The target was a BolA-like domain-containing protein from Cryptosporidium.

Target sequence: MESLISEKITRSLNPEKLEILDLSNNCGAIFNLTIVSEKFEGKKLLERHRLVNSSLGDTYNQIHALSIKCYTMGEYKSLS

Starting minibinder sequence: DEFTRALKRALRKFRKLLKKLINGEPSEEERKKLYRRFRKRQKAFIKLLNSGNSTEEQEDIILEAIEVIFQVIVALAQ

This is the structural model for those sequences.
């Protein structure tokens, strides 16, 4: 599942950084995503979430729970 | 507006449940019911967000609810 998520996000968003934390336990596919992509530039948080959901397509239906953090590279560098 | 108030009320209920789950253990049967219910709930909120019919204030509340629901699901999976 993690490799499929990585493939779809990379193909669609060509991220500078992609972190996938698998928080799954005995209960299924639970993921925390951190995505740094210049494709988020000029987009509000909502638009970024929609773009990520669109990138996942049908794979989204196989995920039990998803948390997404979306940054541009500039925003990500400002976190430190 | 009534929709915004309903969203805020739902968010408060999710936070209250999260605290209860962290501090206590539901029964195995109750845990399974909540897990299924909250998976559906998160997907419903994401579908609502993707519909594009929300004000900016409503979108912020929906995004926060999605994250709190995520935390509830993770707590139920423990």
């Amino acid at each position: 599942m993690e490799s499929l998520i990585s493939e779809k996000i990379t193909r669609s968003l060509n991220p500078e950084k992609l972190e996938i934390l698998d928080l799954s336990n005995n209960c299924g596919a639970i993921f925390n995503l951190t995505i740094v992509s210049e494709k988020f530039e000029g987009k509000k948080l909502l638009e970024r979430h929609r773009l990520v959901n669109s990138s996942l397509g049908d794979t989204y239906n196989q995920i039990h729970a998803l948390s997404i953090k979306c940054y541009t590279m500039g925003e990500y560098k400002s976190l430190s | 507006d009534e929709f915004t108030r309903a969203l805020k009320r739902a968010l408060r209920k999710f936070r209250k449940l999260l605290k209860k789950l962290i501090n206590g253990e539901p029964s195995e049967e109750e845990r399974k019911k909540l897990y299924r219910r909250f998976r559906k709930r998160q997907k419903a909120f994401i579908k609502l967000l993707n519909s594009g019919n929300s004000t900016e204030e409503q979108e912020d509340i929906i995004l926060e609810a999605i994250e709190v629901i995520f935390q509830v699901i993770v707590a139920l999976a423990q």

All structures and binding effects described here, however plausible, were computed rather than measured.

The first variant changed Gln42 to Phe and Ile46 to Val in helix 2 of the starting binder, which could not be placed reliably on the target. It was predicted to bind more tightly and became the template, the design on which further edits were made. Phe42 lay against the target's Tyr60, Ala65 and Leu66, and Val46 also met Tyr60. An aromatic ring probably suited this largely nonpolar patch better than an amide, although the two edits were not separated.

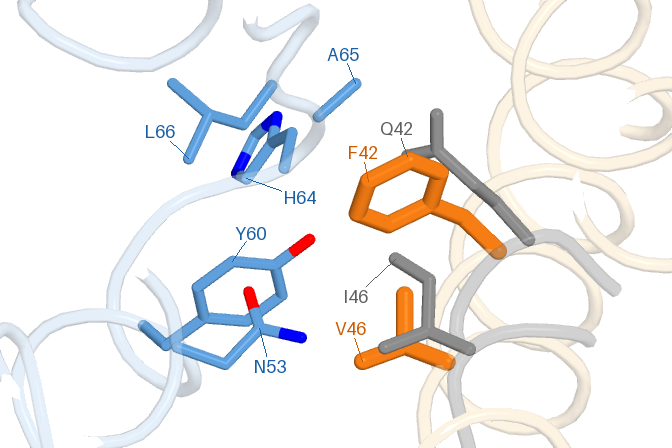
Gln42 to Phe and Ile46 to Val, with old side chains in gray, new ones in orange, and target residues including Tyr60, Ala65 and Leu66 in blue. Each close-up shows one of several predicted models, with close polar atoms joined by dashes; a bond that most other predictions lack is treated as absent in the text.

The next variant combined Arg15 to Lys in helix 1 with Phe42 to Gln and Leu49 to Val in helix 2. Arg15 had no lasting contact, Phe42 covered the Tyr60 patch, and Leu49 rested on target Leu46 with a backbone hydrogen bond to target Arg50. The result was inferior by the score and was dropped. Lys15 stayed free and Val49 kept only the Leu46 contact, while Gln42 merely grazed target His64, Ala65 and Leu66. Poorer packing at either helix 2 site could have been responsible.

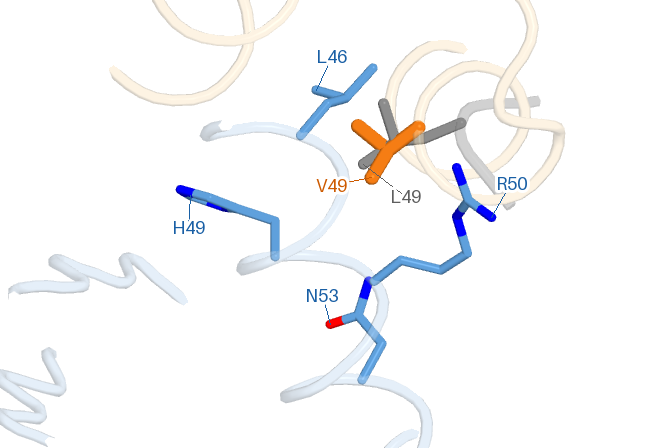
Leu49 to Val beside target Leu46, His49, Arg50 and Asn53.

Tyr35 to Phe in helix 2 was paired with Glu56 to His in helix 3. Tyr35 had touched target Ile30 and His64, hydrogen bonding to the latter, and Glu56 had brushed target Lys44. The pair was expected to reduce affinity and was not kept. No dependable binding arrangement emerged. Phenylalanine lacks tyrosine's hydroxyl, so a lost bond to His64 was one possible cause.

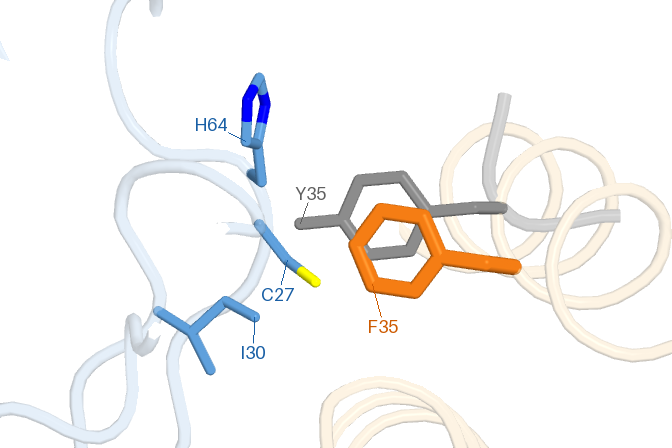
Tyr35 to Phe near target Cys27, Ile30 and His64.

Within helix 2, Arg41 to His was tried with Leu49 to Val. Arg41 had no steady partner, whereas Leu49 engaged target Leu46 and Arg50. Binding was predicted to be far weaker, and the template stood. The variant's position on the target was uncertain, leaving no contacts to explain the size of the drop.

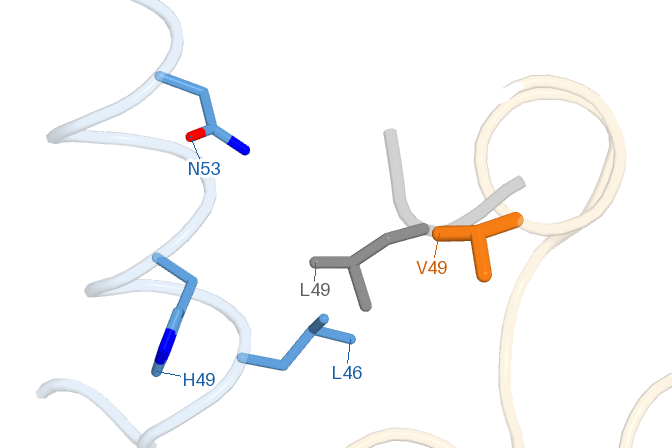
Leu49 to Val, with the variant laid onto the template's pose, near target Leu46, His49 and Asn53.

Arg39 to Val replaced a helix 2 residue that had leaned on target His64 and hydrogen bonded to it. This single edit was predicted to boost binding and entered the template. Val39 still touched His64, without the hydrogen bond, and the binder's Lys43 gained a hydrogen bond to the backbone of target Ile63. A compact side chain may have let the helix settle more favorably than the long, flexible arginine had.

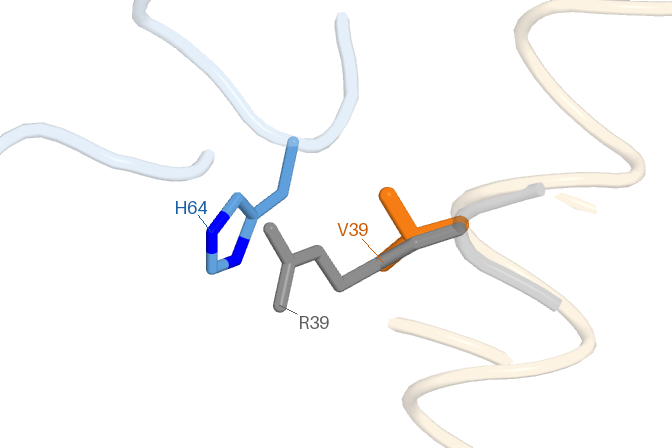
Arg39 to Val next to target His64.

Leu49 to Val was then made alone, shortening the residue that contacted target Leu46 and Arg50. It was far inferior by the score, so leucine stayed. The binder no longer had a well-defined position on the target. In this template, valine's shorter reach may have left too little nonpolar contact around Leu46.

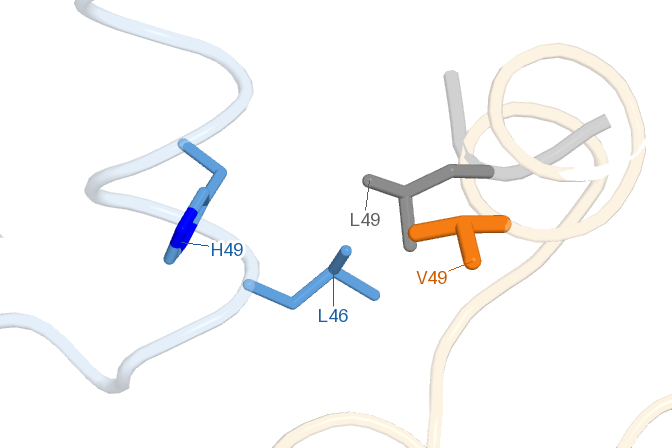
Leu49 to Val beside target Leu46 and His49.

Another variant carried Phe42 to Asn, Val46 to Ile and Glu56 to Lys. Phe42 had covered target Tyr60, Ala65 and Leu66, Val46 had touched Tyr60, and Glu56 had formed a salt bridge with target Lys44. Together the edits were predicted to diminish binding, and none was retained. Asn42 hydrogen bonded to Tyr60 and touched Ala65 but lost Leu66, Ile46 stayed on Tyr60, and Lys56 found no partner. The binder's Lys43 gained a bond to the backbone of target Asn61, but the new hydrogen bonds apparently could not make up for the lost ring and charge pair.

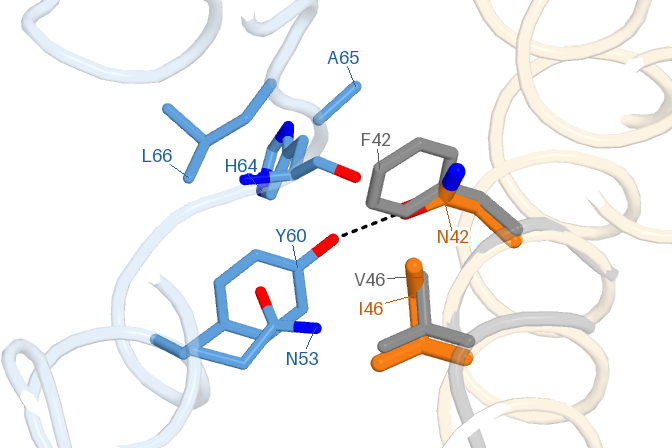
Phe42 to Asn and Val46 to Ile among target residues including Tyr60, Ala65 and Leu66.

Tyr35 to His came with two helix 3 edits, Glu59 to Asp and Glu67 to Arg. On the target, Tyr35 had engaged Ile30 and His64, Glu59 had lain against Leu46, and Glu67 had hydrogen bonded to Ser67. The combination was expected to reduce affinity greatly and was discarded. The complex could not be modelled with confidence, and with several interface sites altered at once, no one edit could be blamed.

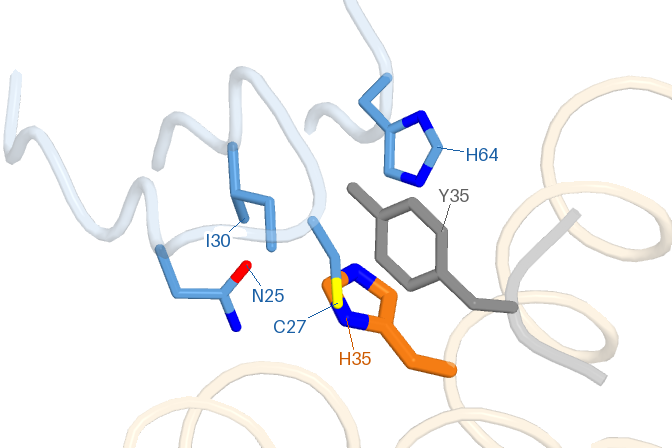
Tyr35 to His near target Asn25, Cys27, Ile30 and His64.

Leu49 to Asp was combined with Phe70 to Met in helix 3. Leu49 had sat on target Leu46, while Phe70 had spread across target Leu23, Ile30, Phe31, Asn32, Ala65, Leu66 and Ser67. The variant was predicted to bind much more weakly and was set aside. It had no reliable placement. A charge beside a leucine and the removal of a broad ring from the target's strands were both plausible costs.

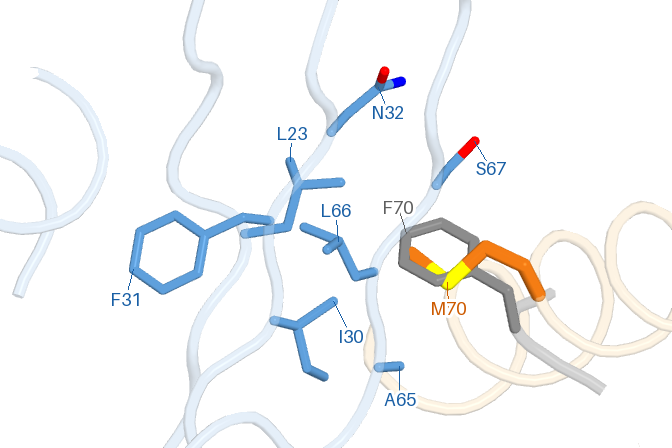
Phe70 to Met among target residues including Leu23, Ile30, Phe31, Ala65 and Leu66.

Arg41 to His was next paired with Glu59 to Asp. Only Glu59 had a steady contact, with target Leu46. By the score this variant was inferior, and the template was unchanged. The binder shifted, bringing Asp59 onto target Leu45 while His41 remained free. New hydrogen bonds formed to target Arg50, but the binder's Phe42, Lys43 and Asn50 lost their respective interactions with target Tyr60, Ile63 and Asn53, probably an unfavorable exchange.

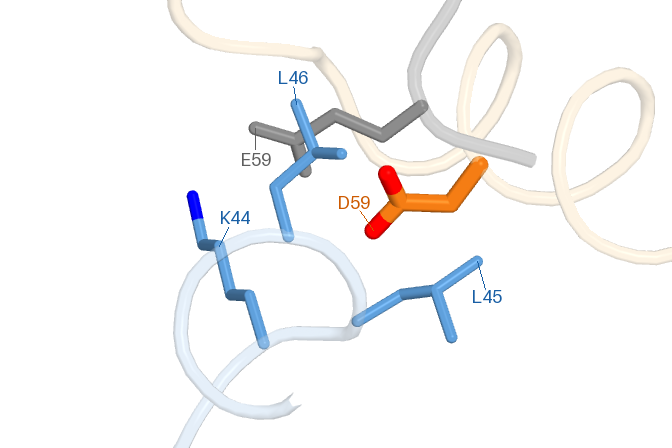
Glu59 to Asp, with the old binder laid onto the new pose, near target Lys44, Leu45 and Leu46.

Ala65 to Ser altered a helix 3 residue of the binder with no regular target contact. Predicted binding was about the same, and alanine was kept. The serine made no steady contact either, which likely explained the indifference.

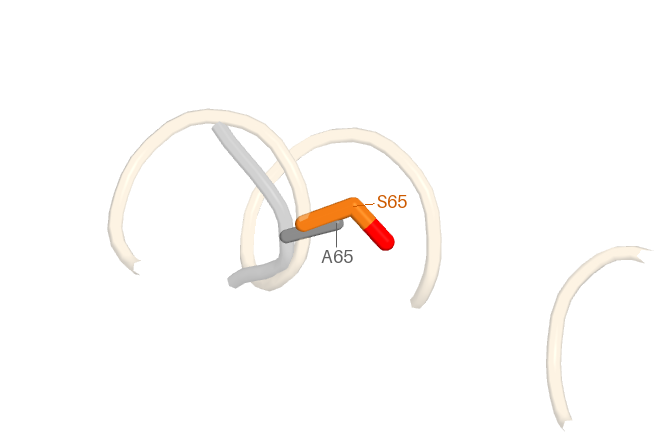
Ala65 to Ser on the binder, with no target residue close enough to be drawn.

Glu2 to Met in helix 1 accompanied Leu49 to Val. Glu2 had no stable contact, and Leu49 met target Leu46 and Arg50. The edits were predicted to diminish binding sharply and were rejected. The binder could not be placed dependably, as with Val49 alone, so that edit was probably enough to account for the loss.

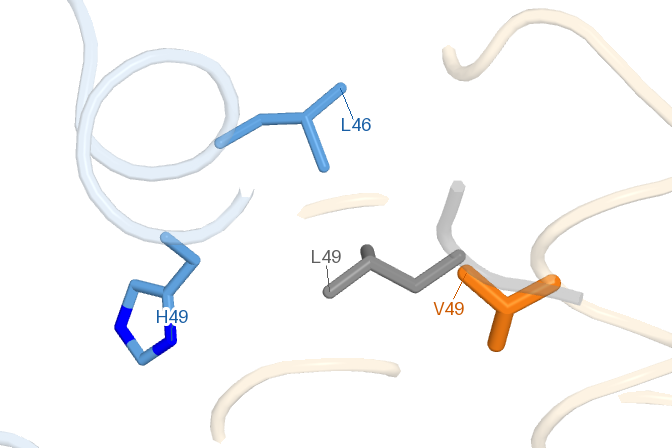
Leu49 to Val, with the variant superimposed on the template's pose, beside target Leu46 and His49.

Lys19 to Arg in helix 1 and Pro26 to Ile in the following loop were made with Glu59 to Asp. Of the old residues, only Glu59 consistently touched the target, at Leu46. The set was expected to enhance affinity and formed the new template. Asp59 kept that contact and added a salt bridge with target Arg50, although the binder's Tyr35 left target Ile30. The bridge may have helped, but Asp59 had also appeared in an inferior variant, so Arg19 or Ile26 may have mattered despite making no steady contact.

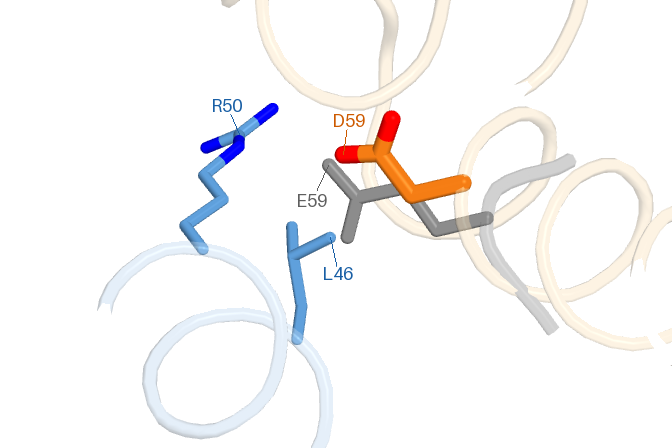
Glu59 to Asp beside target Leu46 and Arg50.

The following variant joined Leu17 to Met in helix 1, Leu49 to Val, and Ser54 to Tyr in the loop after helix 2. Leu17 had no target partner, Leu49 engaged target Leu46 and Arg50, and Ser54 only skimmed Arg50. It was superior by the score, and all three edits passed into the template. Met17 made no steady contact, but Val49 touched both Leu46 and His49 of the target and kept the backbone bond to Arg50. Tyr54 settled on Leu46, the binder's Gly52 gained a backbone bond to Arg50, and Tyr35 returned to target Ile30. The tyrosine may have supplied packing that valine alone lacked, though no variant isolated it.

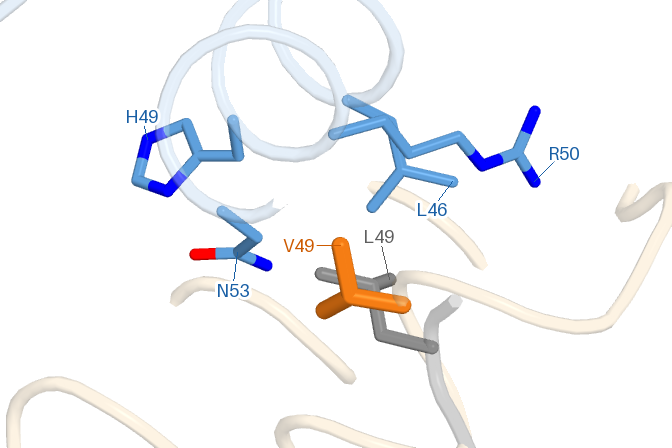
Leu49 to Val amid target Leu46, His49, Arg50 and Asn53.

Glu56 to Asp shortened a side chain that had no lasting contact in this template. Affinity was expected to be essentially unchanged, and the edit was not adopted. Asp56 formed a salt bridge with target Lys44, perhaps worth little because water competes for surface charges.

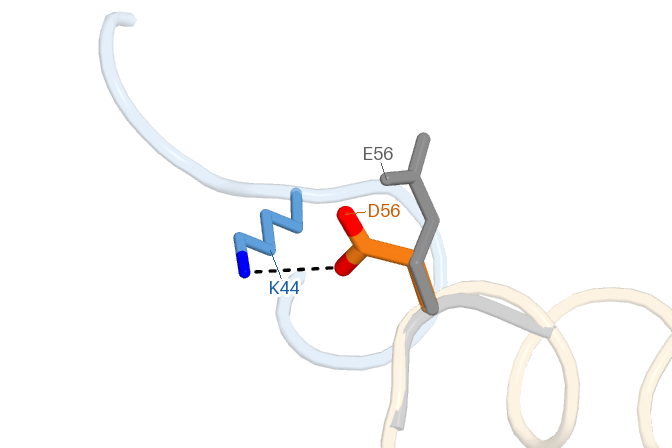
Glu56 to Asp next to target Lys44.

Ile22 to Glu in helix 1 and Arg36 to Lys in helix 2 changed residues without steady target partners. The variant was about level with the template by the score and did not replace it. Neither new residue engaged the target, and the binder's Tyr35 slipped off target Ile30 at no evident cost.

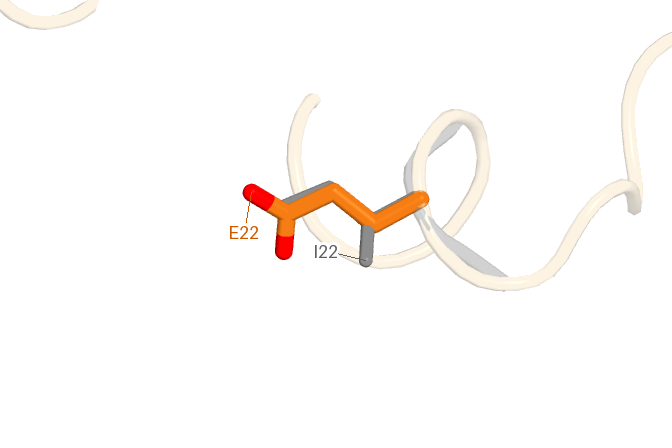
Ile22 to Glu, with no target residue near enough to be shown.

Arg15 to Lys was tried together with Glu56 to Asp, neither old residue having a persistent contact. The variant was predicted to bind about as tightly as the template, which remained in place. Lys15 stayed free, and Asp56 again paired with target Lys44 without apparent benefit.

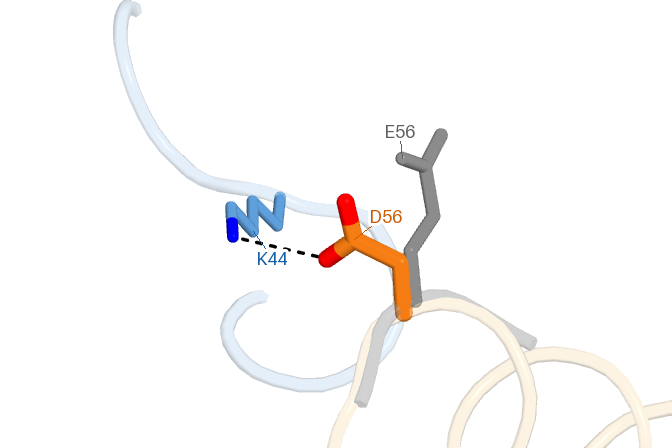
Glu56 to Asp beside target Lys44.

Val39 to Arg, Val49 to Leu and Tyr54 to Ser restored three starting residues. On the target, Val39 had touched His64, Val49 had engaged Leu46, His49 and Arg50, and Tyr54 had covered Leu46. A large reduction in affinity was expected, and the template was kept. Arg39 regained its hydrogen bond to His64, but Leu49 missed His49 and Ser54 scarcely reached Arg50. The binder's Lys43 also lost its bonds to the backbone of target Tyr60 and Ile63, as did Gly52 its bond to Arg50, suggesting that two parts of the interface had loosened together.

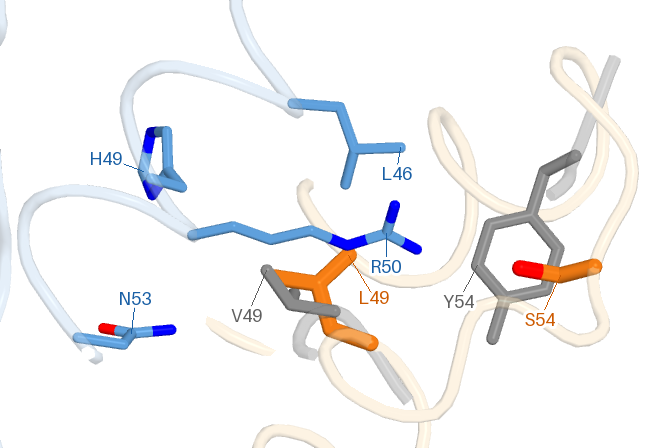
Val49 to Leu and Tyr54 to Ser near target Leu46, His49, Arg50 and Asn53.

The best design overall was therefore the template carrying Leu17 to Met, Lys19 to Arg, Pro26 to Ile, Arg39 to Val, Gln42 to Phe, Ile46 to Val, Leu49 to Val, Ser54 to Tyr and Glu59 to Asp. It was far superior to the start by the score, and its interface was modelled with confidence.

Final sequence: DEFTRALKRALRKFRKMLRKLINGEISEEERKKLYRRFVKRFKAFVKLVNSGNYTEEQDDIILEAIEVIFQVIVALAQ

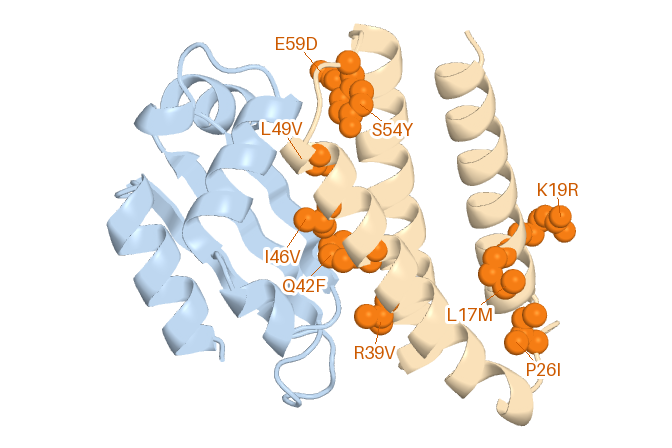
The whole final complex, with the target in pale blue, the binder in pale orange, and side chains that differ from the start as orange spheres.

Against this target, the predictions favored nonpolar packing edged by hydrogen bonds. In binder helix 2, that meant an aromatic ring at 42 over target Tyr60, Ala65 and Leu66, valines at 39 and 46, and Lys43 reaching the target backbone. The favored designs also kept Phe70 and Ile73 on the target's strands, with Tyr35, Asn50 and Glu67 hydrogen bonding to target His64, Asn53 and Ser67 respectively, although none of these was tested alone. Around target Leu46, the preferred arrangement combined binder Val49 and Tyr54, with Asp59 and Leu63 alongside.

The predictions disfavored arginine at binder position 39, and valine at 49 while 54 remained serine. They also went against variants that included a polar amide at 42, a replacement for Tyr35, or Asp49 with Met70. Adding a salt bridge to target Lys44, or editing only residues outside the interface, brought no predicted gain.